# Replacements in a nanobody directed at an ABM domain-containing protein

The starting design was a 125-residue nanobody (VHH), modelled with its binding loops against an ABM domain-containing protein from Pseudomonadota.

Target sequence, possibly a single domain of the protein: MPAKSFIAQLRTRPEKRADLIALQCELKQLVFTHEPDVLVYELFQSDQDPDLFQVIATFRDEAAYEKHMQIDFHDRLVPGILACVAEDMQLDFYQSLS

Starting nanobody: EVQLVESGGGVVQPGGSLRLSCAASGFTFRKYQMYWYRQAAGIERELIAYILVGGGKVYVDSVKGRFTISRDNSENTMYLQMNSLRAEDTGLYYCARGNRPLGFFVVFNRSYLHWGQGTLVTVSS

Residues are numbered sequentially along each chain, without an antibody numbering scheme. All structures were computed, and each change in binding reflects a model's assessment of the interface rather than a measurement.

In CDR1, Arg30 formed a salt bridge with target Glu66. CDR2 lay against a helical surface of the target, touching Gln70, Val78, Pro79 and Leu82 and hydrogen bonding through its backbone to Asp75. CDR3 spread hydrophobic side chains from those helices to the target strand bearing Leu91 and Phe93, and made backbone hydrogen bonds to target Tyr65 and Asp88. Each round modified the running best, initially this design.

## Round 1: histidine in place of Gly54, asparagine in place of Gly55

In CDR2, Gly54 grazed target Met69, Gln70 and Asp75, while Gly55 made a backbone hydrogen bond to that aspartate. The two replacements gave what was predicted to be a poorer binder than the running best. The variant could not be placed reliably, but added side chains may have disturbed a turn that relied on glycine's flexibility.

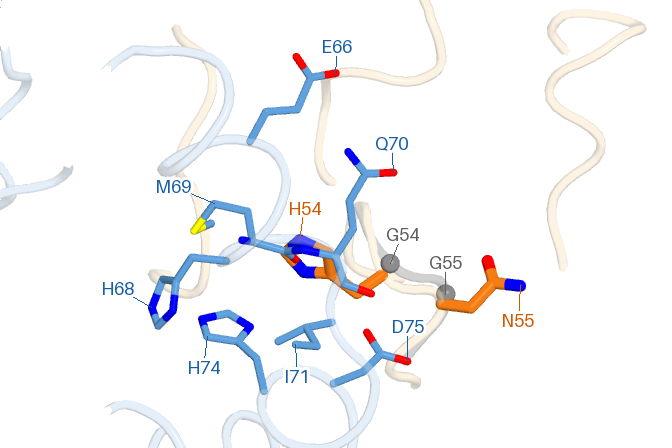
Histidine and asparagine in place of Gly54 and Gly55, overlaid on the earlier pose, with old side chains gray, new ones orange and target residues, including Met69, Gln70 and Asp75, blue. Dashes in these pictures mark polar contacts in a single prediction; some don't hold up in repeat predictions, and the text doesn't count them.

## Round 2: aspartate in place of Leu52, lysine in place of Asn109

Leu52 of CDR2 rested against target Val78 and Pro79, and Asn109 of CDR3 made a backbone hydrogen bond to target Asp88. After these replacements, the predicted affinity was far lower. No dependable pose emerged. Burying a carboxylate against a nonpolar patch would probably be costly, although the lysine may also have contributed.

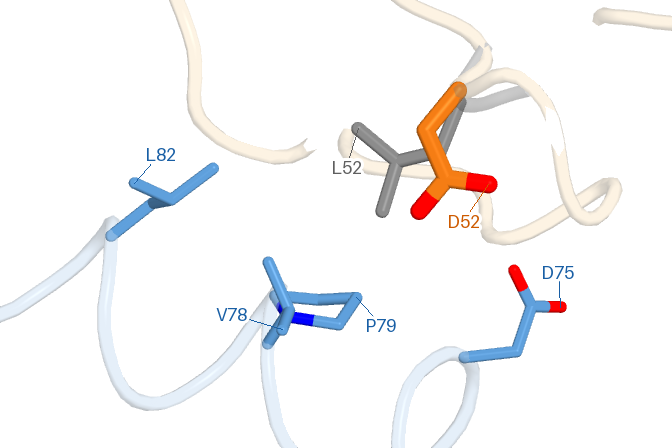
Aspartate in place of Leu52, overlaid on the earlier pose beside target Val78 and Pro79.

## Round 3: phenylalanine in place of Gly103, aspartate in place of Phe108

Within CDR3, Gly103 lightly touched target Met69 and Leu91, while Phe108 covered the target loop from Ala86 to Asp88. With this pair the binder's modelled affinity fell sharply, and its position became uncertain. Aspartate plausibly exchanged aromatic packing for repulsion from target Glu87 and Asp88, though the added bulk at 103 could also have mattered.

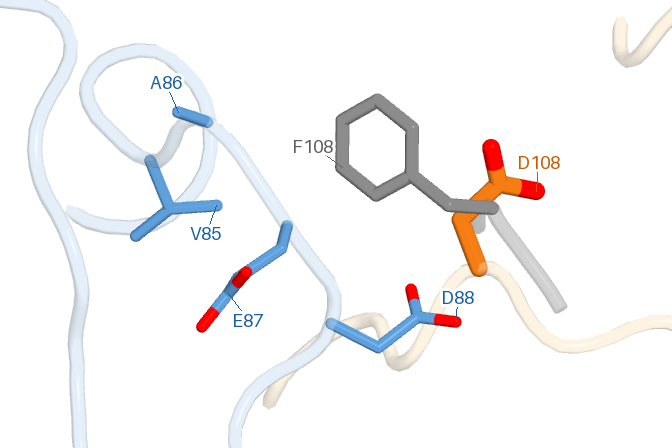
Aspartate in place of Phe108, overlaid on the earlier pose beside target Val85 to Asp88.

## Round 4: lysine in place of Gly54, arginine in place of Asn109

Gly54 sat close to target Asp75, and Asn109 was hydrogen bonded to target Asp88. After both replacements, the nanobody was expected to bind much more loosely. Its contacts could not be established. Positive charges near aspartates might seem attractive, but these sites of close backbone approach perhaps had little room for long side chains.

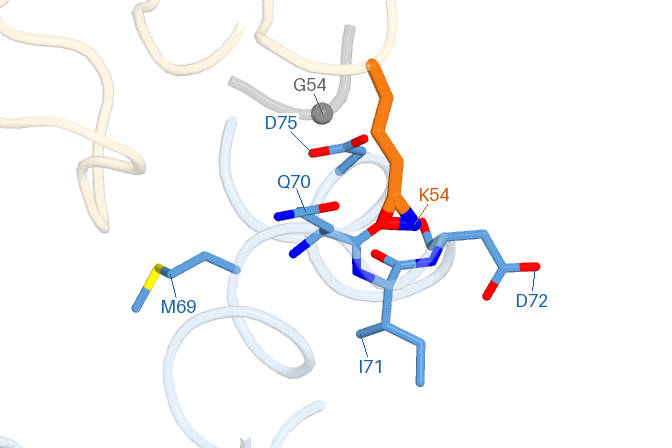
Lysine in place of Gly54, with target Met69, Gln70, Asp72 and Asp75.

## Round 5: tryptophan in place of Phe105, asparagine in place of Phe108

These CDR3 rings met different patches, Phe105 touching target Leu82 and Phe108 the target's Ala86 to Asp88 loop. The variant was predicted to be a far poorer binder than the running best, still the starting design. It had no trustworthy pose. An oversized ring at 105, lost nonpolar surface at 108, or both could have been responsible.

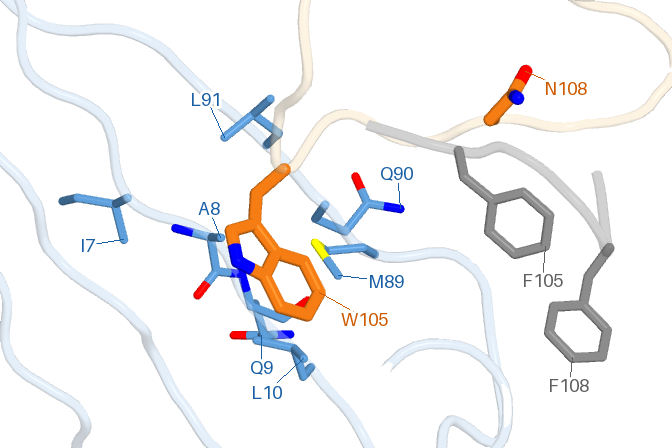
Tryptophan and asparagine in place of Phe105 and Phe108, overlaid on the earlier pose, with target Ile7 to Leu10 and Met89 to Leu91.

## Round 6: lysine in place of Arg100, tyrosine in place of Phe105

Arg100 of CDR3 lay against target Phe93 but also near the like charge of target Lys4, while Phe105 contacted target Leu82. After the replacements, the computed affinity was far higher, and this variant became the running best.

Lys100 made no persistent contact, whereas Tyr105 reached target Val78 and Met89 as well as Leu82. Binder Val107 also settled against target Leu82. Tyrosine, which keeps the ring and adds only a hydroxyl, may have seated the loop more fully, and withdrawal from target Lys4 may have eased repulsion. Neither replacement was tested alone.

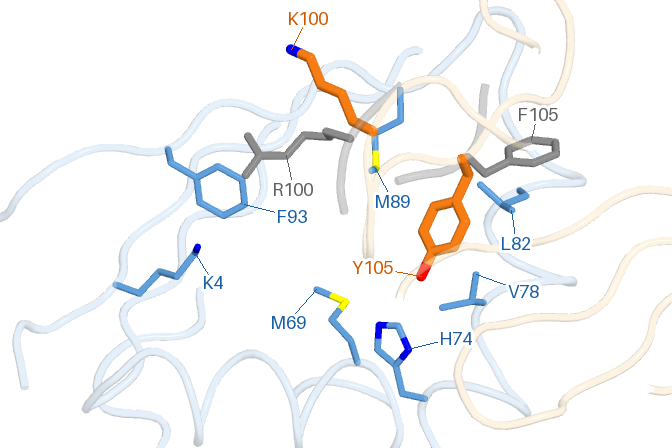
Lysine and tyrosine in place of Arg100 and Phe105, with target Lys4, Val78, Leu82, Met89 and Phe93.

## Round 7: proline in place of Val53, alanine in place of Val58

In CDR2, Val53 leaned on target Gln70 and Val58 on target Pro79. Through these replacements the predicted affinity rose, and both were carried forward alongside Lys100 and Tyr105.

Pro53 only brushed target Gln70 and Asp75, and Ala58 scarcely reached target Pro79. Binder Leu102 gained packing against target Gln70 and lost it against Tyr65. These contacts did not readily explain the gain, though proline may have stiffened the turn in a suitable shape.

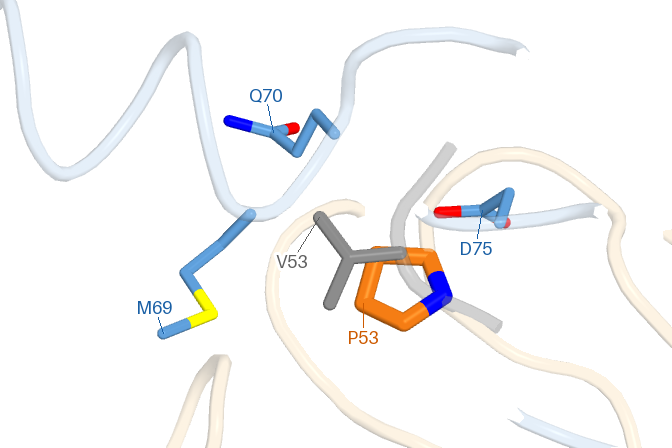
Proline in place of Val53, with target Met69, Gln70 and Asp75.

## Round 8: glutamate in place of Pro101, phenylalanine in place of Gly103

Pro101 of CDR3 had no lasting target contact, and Gly103 skimmed target Tyr65, Met69, Met89 and Leu91. With both replaced, the nanobody was predicted to bind much more loosely.

Glu101 found no partner, while Phe103 pressed against target Leu91. Binder Phe104 shifted from target Phe93 to Met69 and Val78, and binder Tyr105 lost its packing against target Val78 and Leu82. The new ring seemed to have gained its contact by displacing its neighbours.

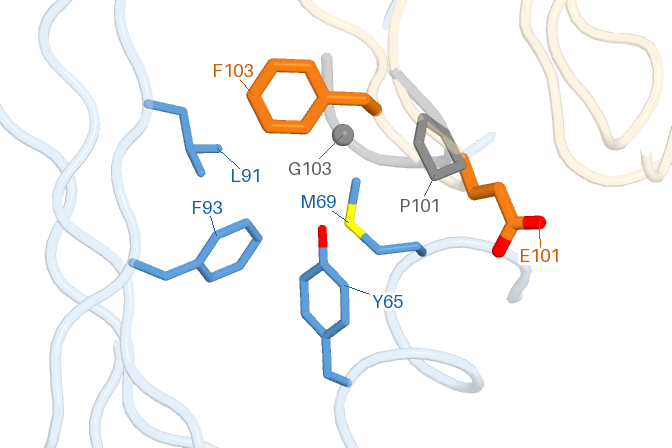
Glutamate and phenylalanine in place of Pro101 and Gly103, with target Tyr65, Met69, Leu91 and Phe93.

## Round 9: glutamate in place of Pro101, leucine in place of Arg110

Neither original CDR3 residue touched the target consistently. The variant was computed to be a poorer binder than the running best. The new residues made no steady contact either, so the cause was unclear, although losing proline could have loosened the loop. The larger loss in round 8, which shared Glu101, suggested that Phe103 had carried a cost of its own.

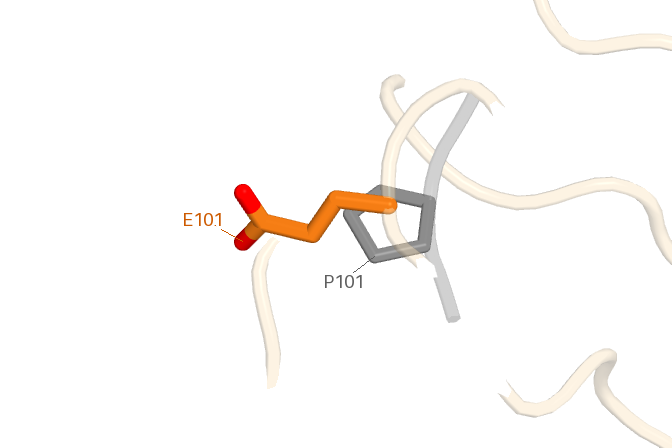
Glutamate in place of Pro101, with no target residue near enough to be drawn.

## Round 10: asparagine in place of Gly54, arginine in place of Phe108

In the running best, Gly54 made a backbone hydrogen bond to target Asp75, and Phe108 lay along target Val85 to Asp88. After these replacements, the expected affinity was far lower, with no reliable pose. Any attraction between arginine and the acidic loop apparently failed to offset losing the ring, the glycine or both.

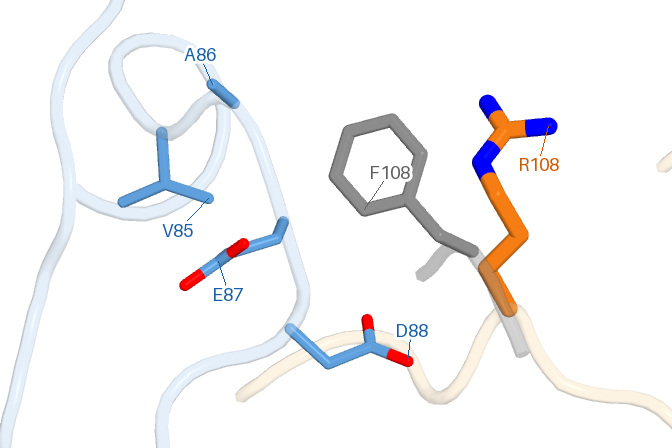
Arginine in place of Phe108, overlaid on the earlier pose beside target Val85 to Asp88.

## Round 11: asparagine in place of Val106, tyrosine in place of Val107

In CDR3, Val106 made only glancing contact with target Asp88, whereas Val107 formed a backbone hydrogen bond to it and touched target Leu82. So modified, the binder's predicted affinity fell steeply, and its placement was unresolved. Valine favors an extended backbone, so replacing both may have misaligned the segment that met target Asp88.

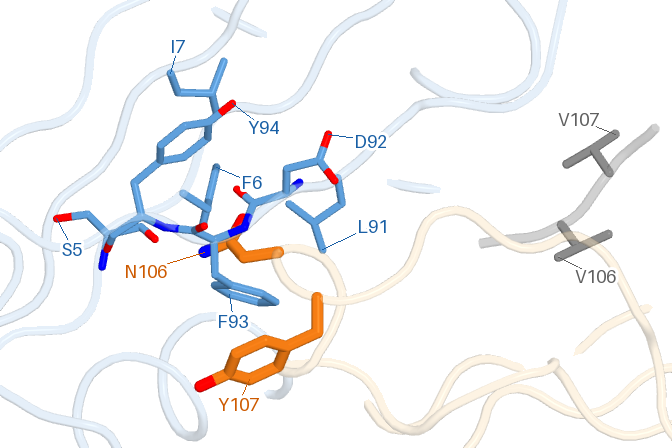
Asparagine and tyrosine in place of Val106 and Val107, overlaid on the earlier pose, with target Ser5 to Ile7 and Leu91 to Tyr94.

## Round 12: isoleucine in place of Lys31, phenylalanine in place of Tyr50

Lys31 of CDR1 by now supplied the salt bridge to target Glu66, and Tyr50 of CDR2 just reached target Pro79 and Leu82. After the replacements, the nanobody was expected to bind more loosely. Phe50 packed more closely against both of those residues, but Ile31 merely grazed target Gln70. The lost salt bridge probably outweighed the added packing.

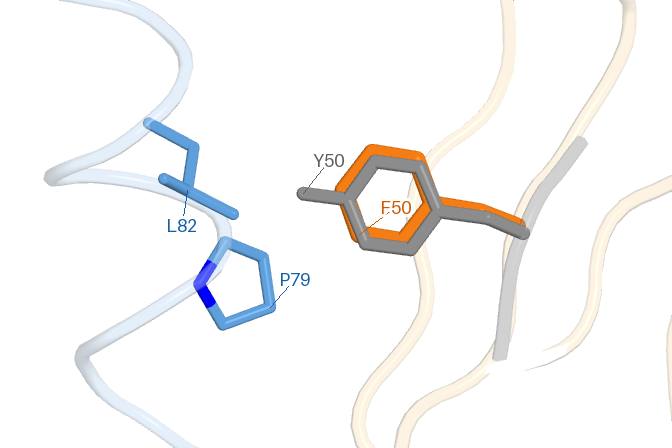
Phenylalanine in place of Tyr50, with target Pro79 and Leu82.

## Round 13: threonine in place of Pro53, methionine in place of Phe104

Pro53 lightly contacted target Gln70 and Asp75, while Phe104 of CDR3 sat on target Leu91 and Phe93. This pair gave a poorer predicted binder than the running best.

Thr53 remained marginal, and Met104 moved to target Met89. Binder Tyr50 gained packing against target Leu82, and target Met69 exchanged binder Leu102 for Tyr105. A flexible methionine may have covered the strand less well than a flat ring, though losing proline could also have counted.

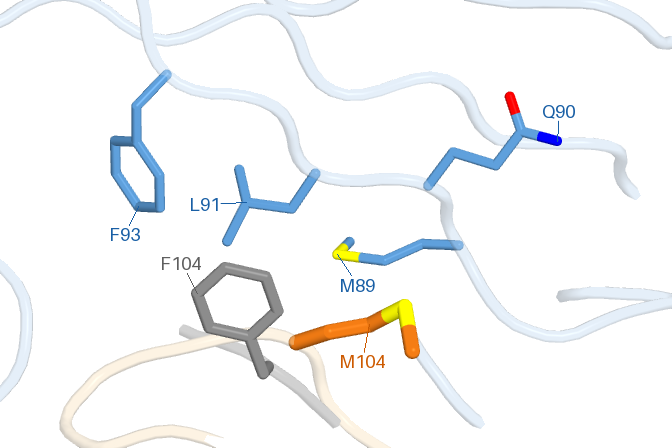
Methionine in place of Phe104, with target Met89, Leu91 and Phe93.

## Round 14: lysine in place of both Leu52 and Asn109

Leu52 nestled against target Asp75, Val78 and Pro79, and Asn109 retained its backbone hydrogen bond to target Asp88. With the two lysines, the modelled affinity was far lower, and no pose was convincing. Either charge at 52 had now accompanied a large loss, consistent with a nonpolar site, but both variants also carried Lys109, which could equally have been the cause.

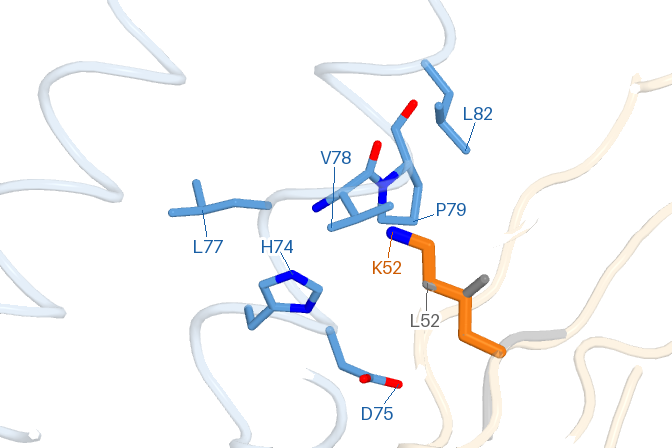
Lysine in place of Leu52, overlaid on the earlier pose beside target Asp75, Val78 and Pro79.

## Round 15: isoleucine in place of both Lys57 and Ala58

Both original CDR2 residues lay at the fringe of target Pro79. Through their replacement, the computed affinity fell sharply. The isoleucines still only brushed Pro79, with Ile58 also grazing target Ala83. Such similar contacts did not explain the loss, which might have reflected an altered loop shape or the removal of a positive charge.

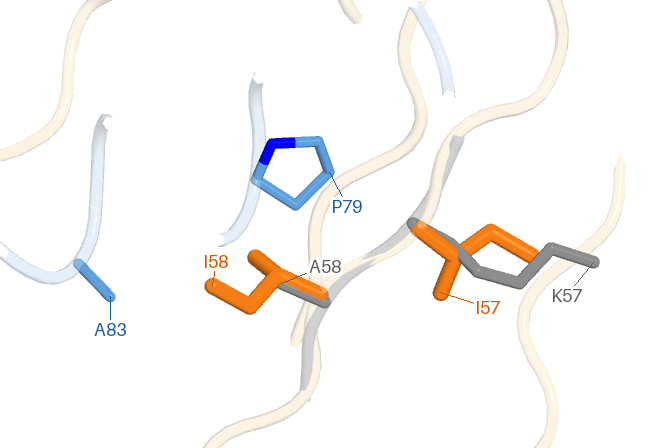
Isoleucines in place of Lys57 and Ala58, with target Pro79 and Ala83.

## Round 16: tyrosine in place of Gly55, arginine in place of Phe104

Gly55 offered its backbone to target Asp75, and Phe104 covered target Leu91 and Phe93. After these replacements, the nanobody was predicted to bind far more loosely and could not be positioned with confidence. Tyrosine may have distorted the glycine turn, while arginine would have brought charge onto a hydrophobic patch.

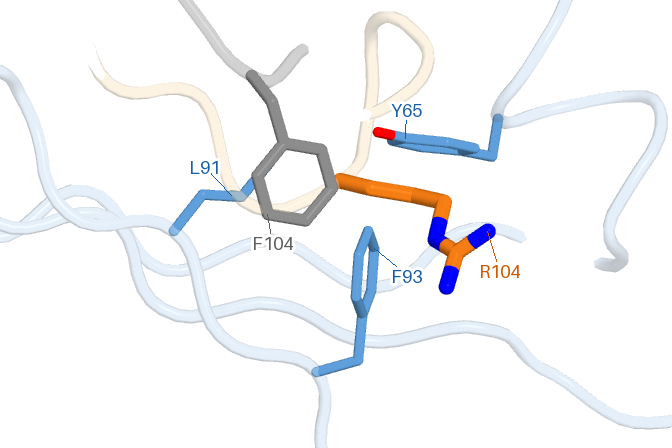
Arginine in place of Phe104, overlaid on the earlier pose beside target Tyr65, Leu91 and Phe93.

## Round 17: leucine in place of Gly56, isoleucine in place of Phe104

Gly56 also hydrogen bonded through its backbone to target Asp75, while Phe104 rested on the target strand. The variant was expected to be a much poorer binder than the running best. Its pose was undetermined. Since isoleucine preserved nonpolar character, the loss pointed to side-chain shape at 104, disruption of the turn, or both.

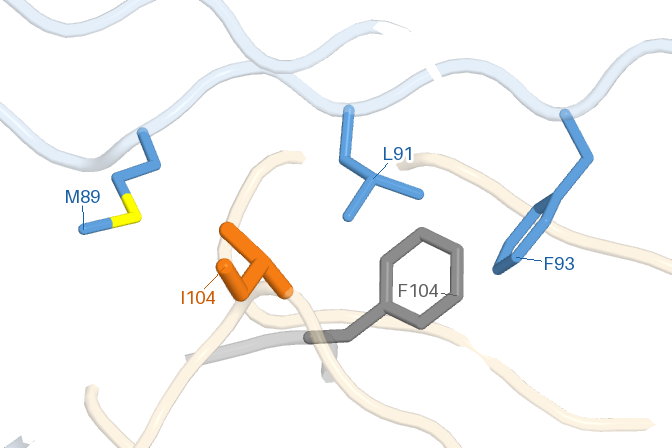
Isoleucine in place of Phe104, with target Met89, Leu91 and Phe93.

## Round 18: serine in place of Tyr50, tyrosine in place of Gly54

Tyr50 bordered target Pro79 and Leu82, and the Gly54 backbone engaged target Asp75. After both replacements, the predicted affinity was far lower, without a credible pose. Serine may have left a gap beside the helix, while tyrosine may have crowded the turn.

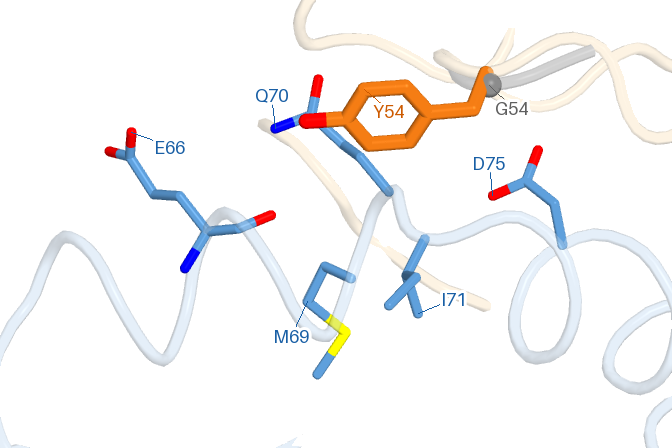
Tyrosine in place of Gly54, overlaid on the earlier pose beside target Met69, Gln70 and Asp75.

## The resulting design and the target's preferences

The best design overall came from round 7 and was predicted to bind far better than the start. It carried proline in place of Val53, alanine in place of Val58, lysine in place of Arg100 and tyrosine in place of Phe105, and its interface was modelled with confidence.

Final nanobody: EVQLVESGGGVVQPGGSLRLSCAASGFTFRKYQMYWYRQAAGIERELIAYILPGGGKAYVDSVKGRFTISRDNSENTMYLQMNSLRAEDTGLYYCARGNKPLGFYVVFNRSYLHWGQGTLVTVSS

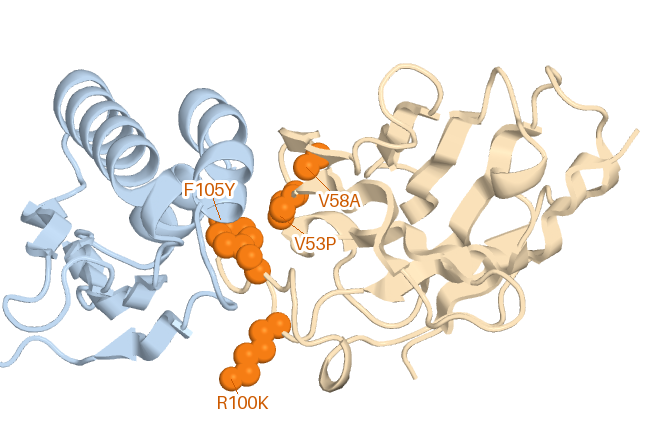
The whole final complex, with the target pale blue, the binder pale orange and side chains differing from the start as orange spheres.

The predictions favored a binder with hydrophobic packing between two sets of backbone hydrogen bonds. Binder Gly54, Gly55 and Gly56 engaged target Asp75, and binder Val107, Phe108 and Asn109 engaged target Asp88. Aliphatic side chains suited the target helices, with binder Leu52 on Val78 and Pro79, binder Leu102 on Glu66, Met69 and Gln70, and binder Val107 on Leu82. Aromatic rings were favored at binder Phe104 for target Leu91 and Phe93, at Tyr105 for target Val78, Leu82 and Met89, and at Phe108 for the target's Val85 to Asp88 loop. A positive charge at binder position 31 complemented target Glu66.

Because replacements came in pairs, preferences at single positions remained inferences. Within that limit, the predictions argued against side chains on the binder's glycine turn, bulk at 103, charge at 52 or 109, and removal of the rings at 104 and 108. They favored modest adjustments that preserved the backbone's approach to both target aspartates and extended the packing between them.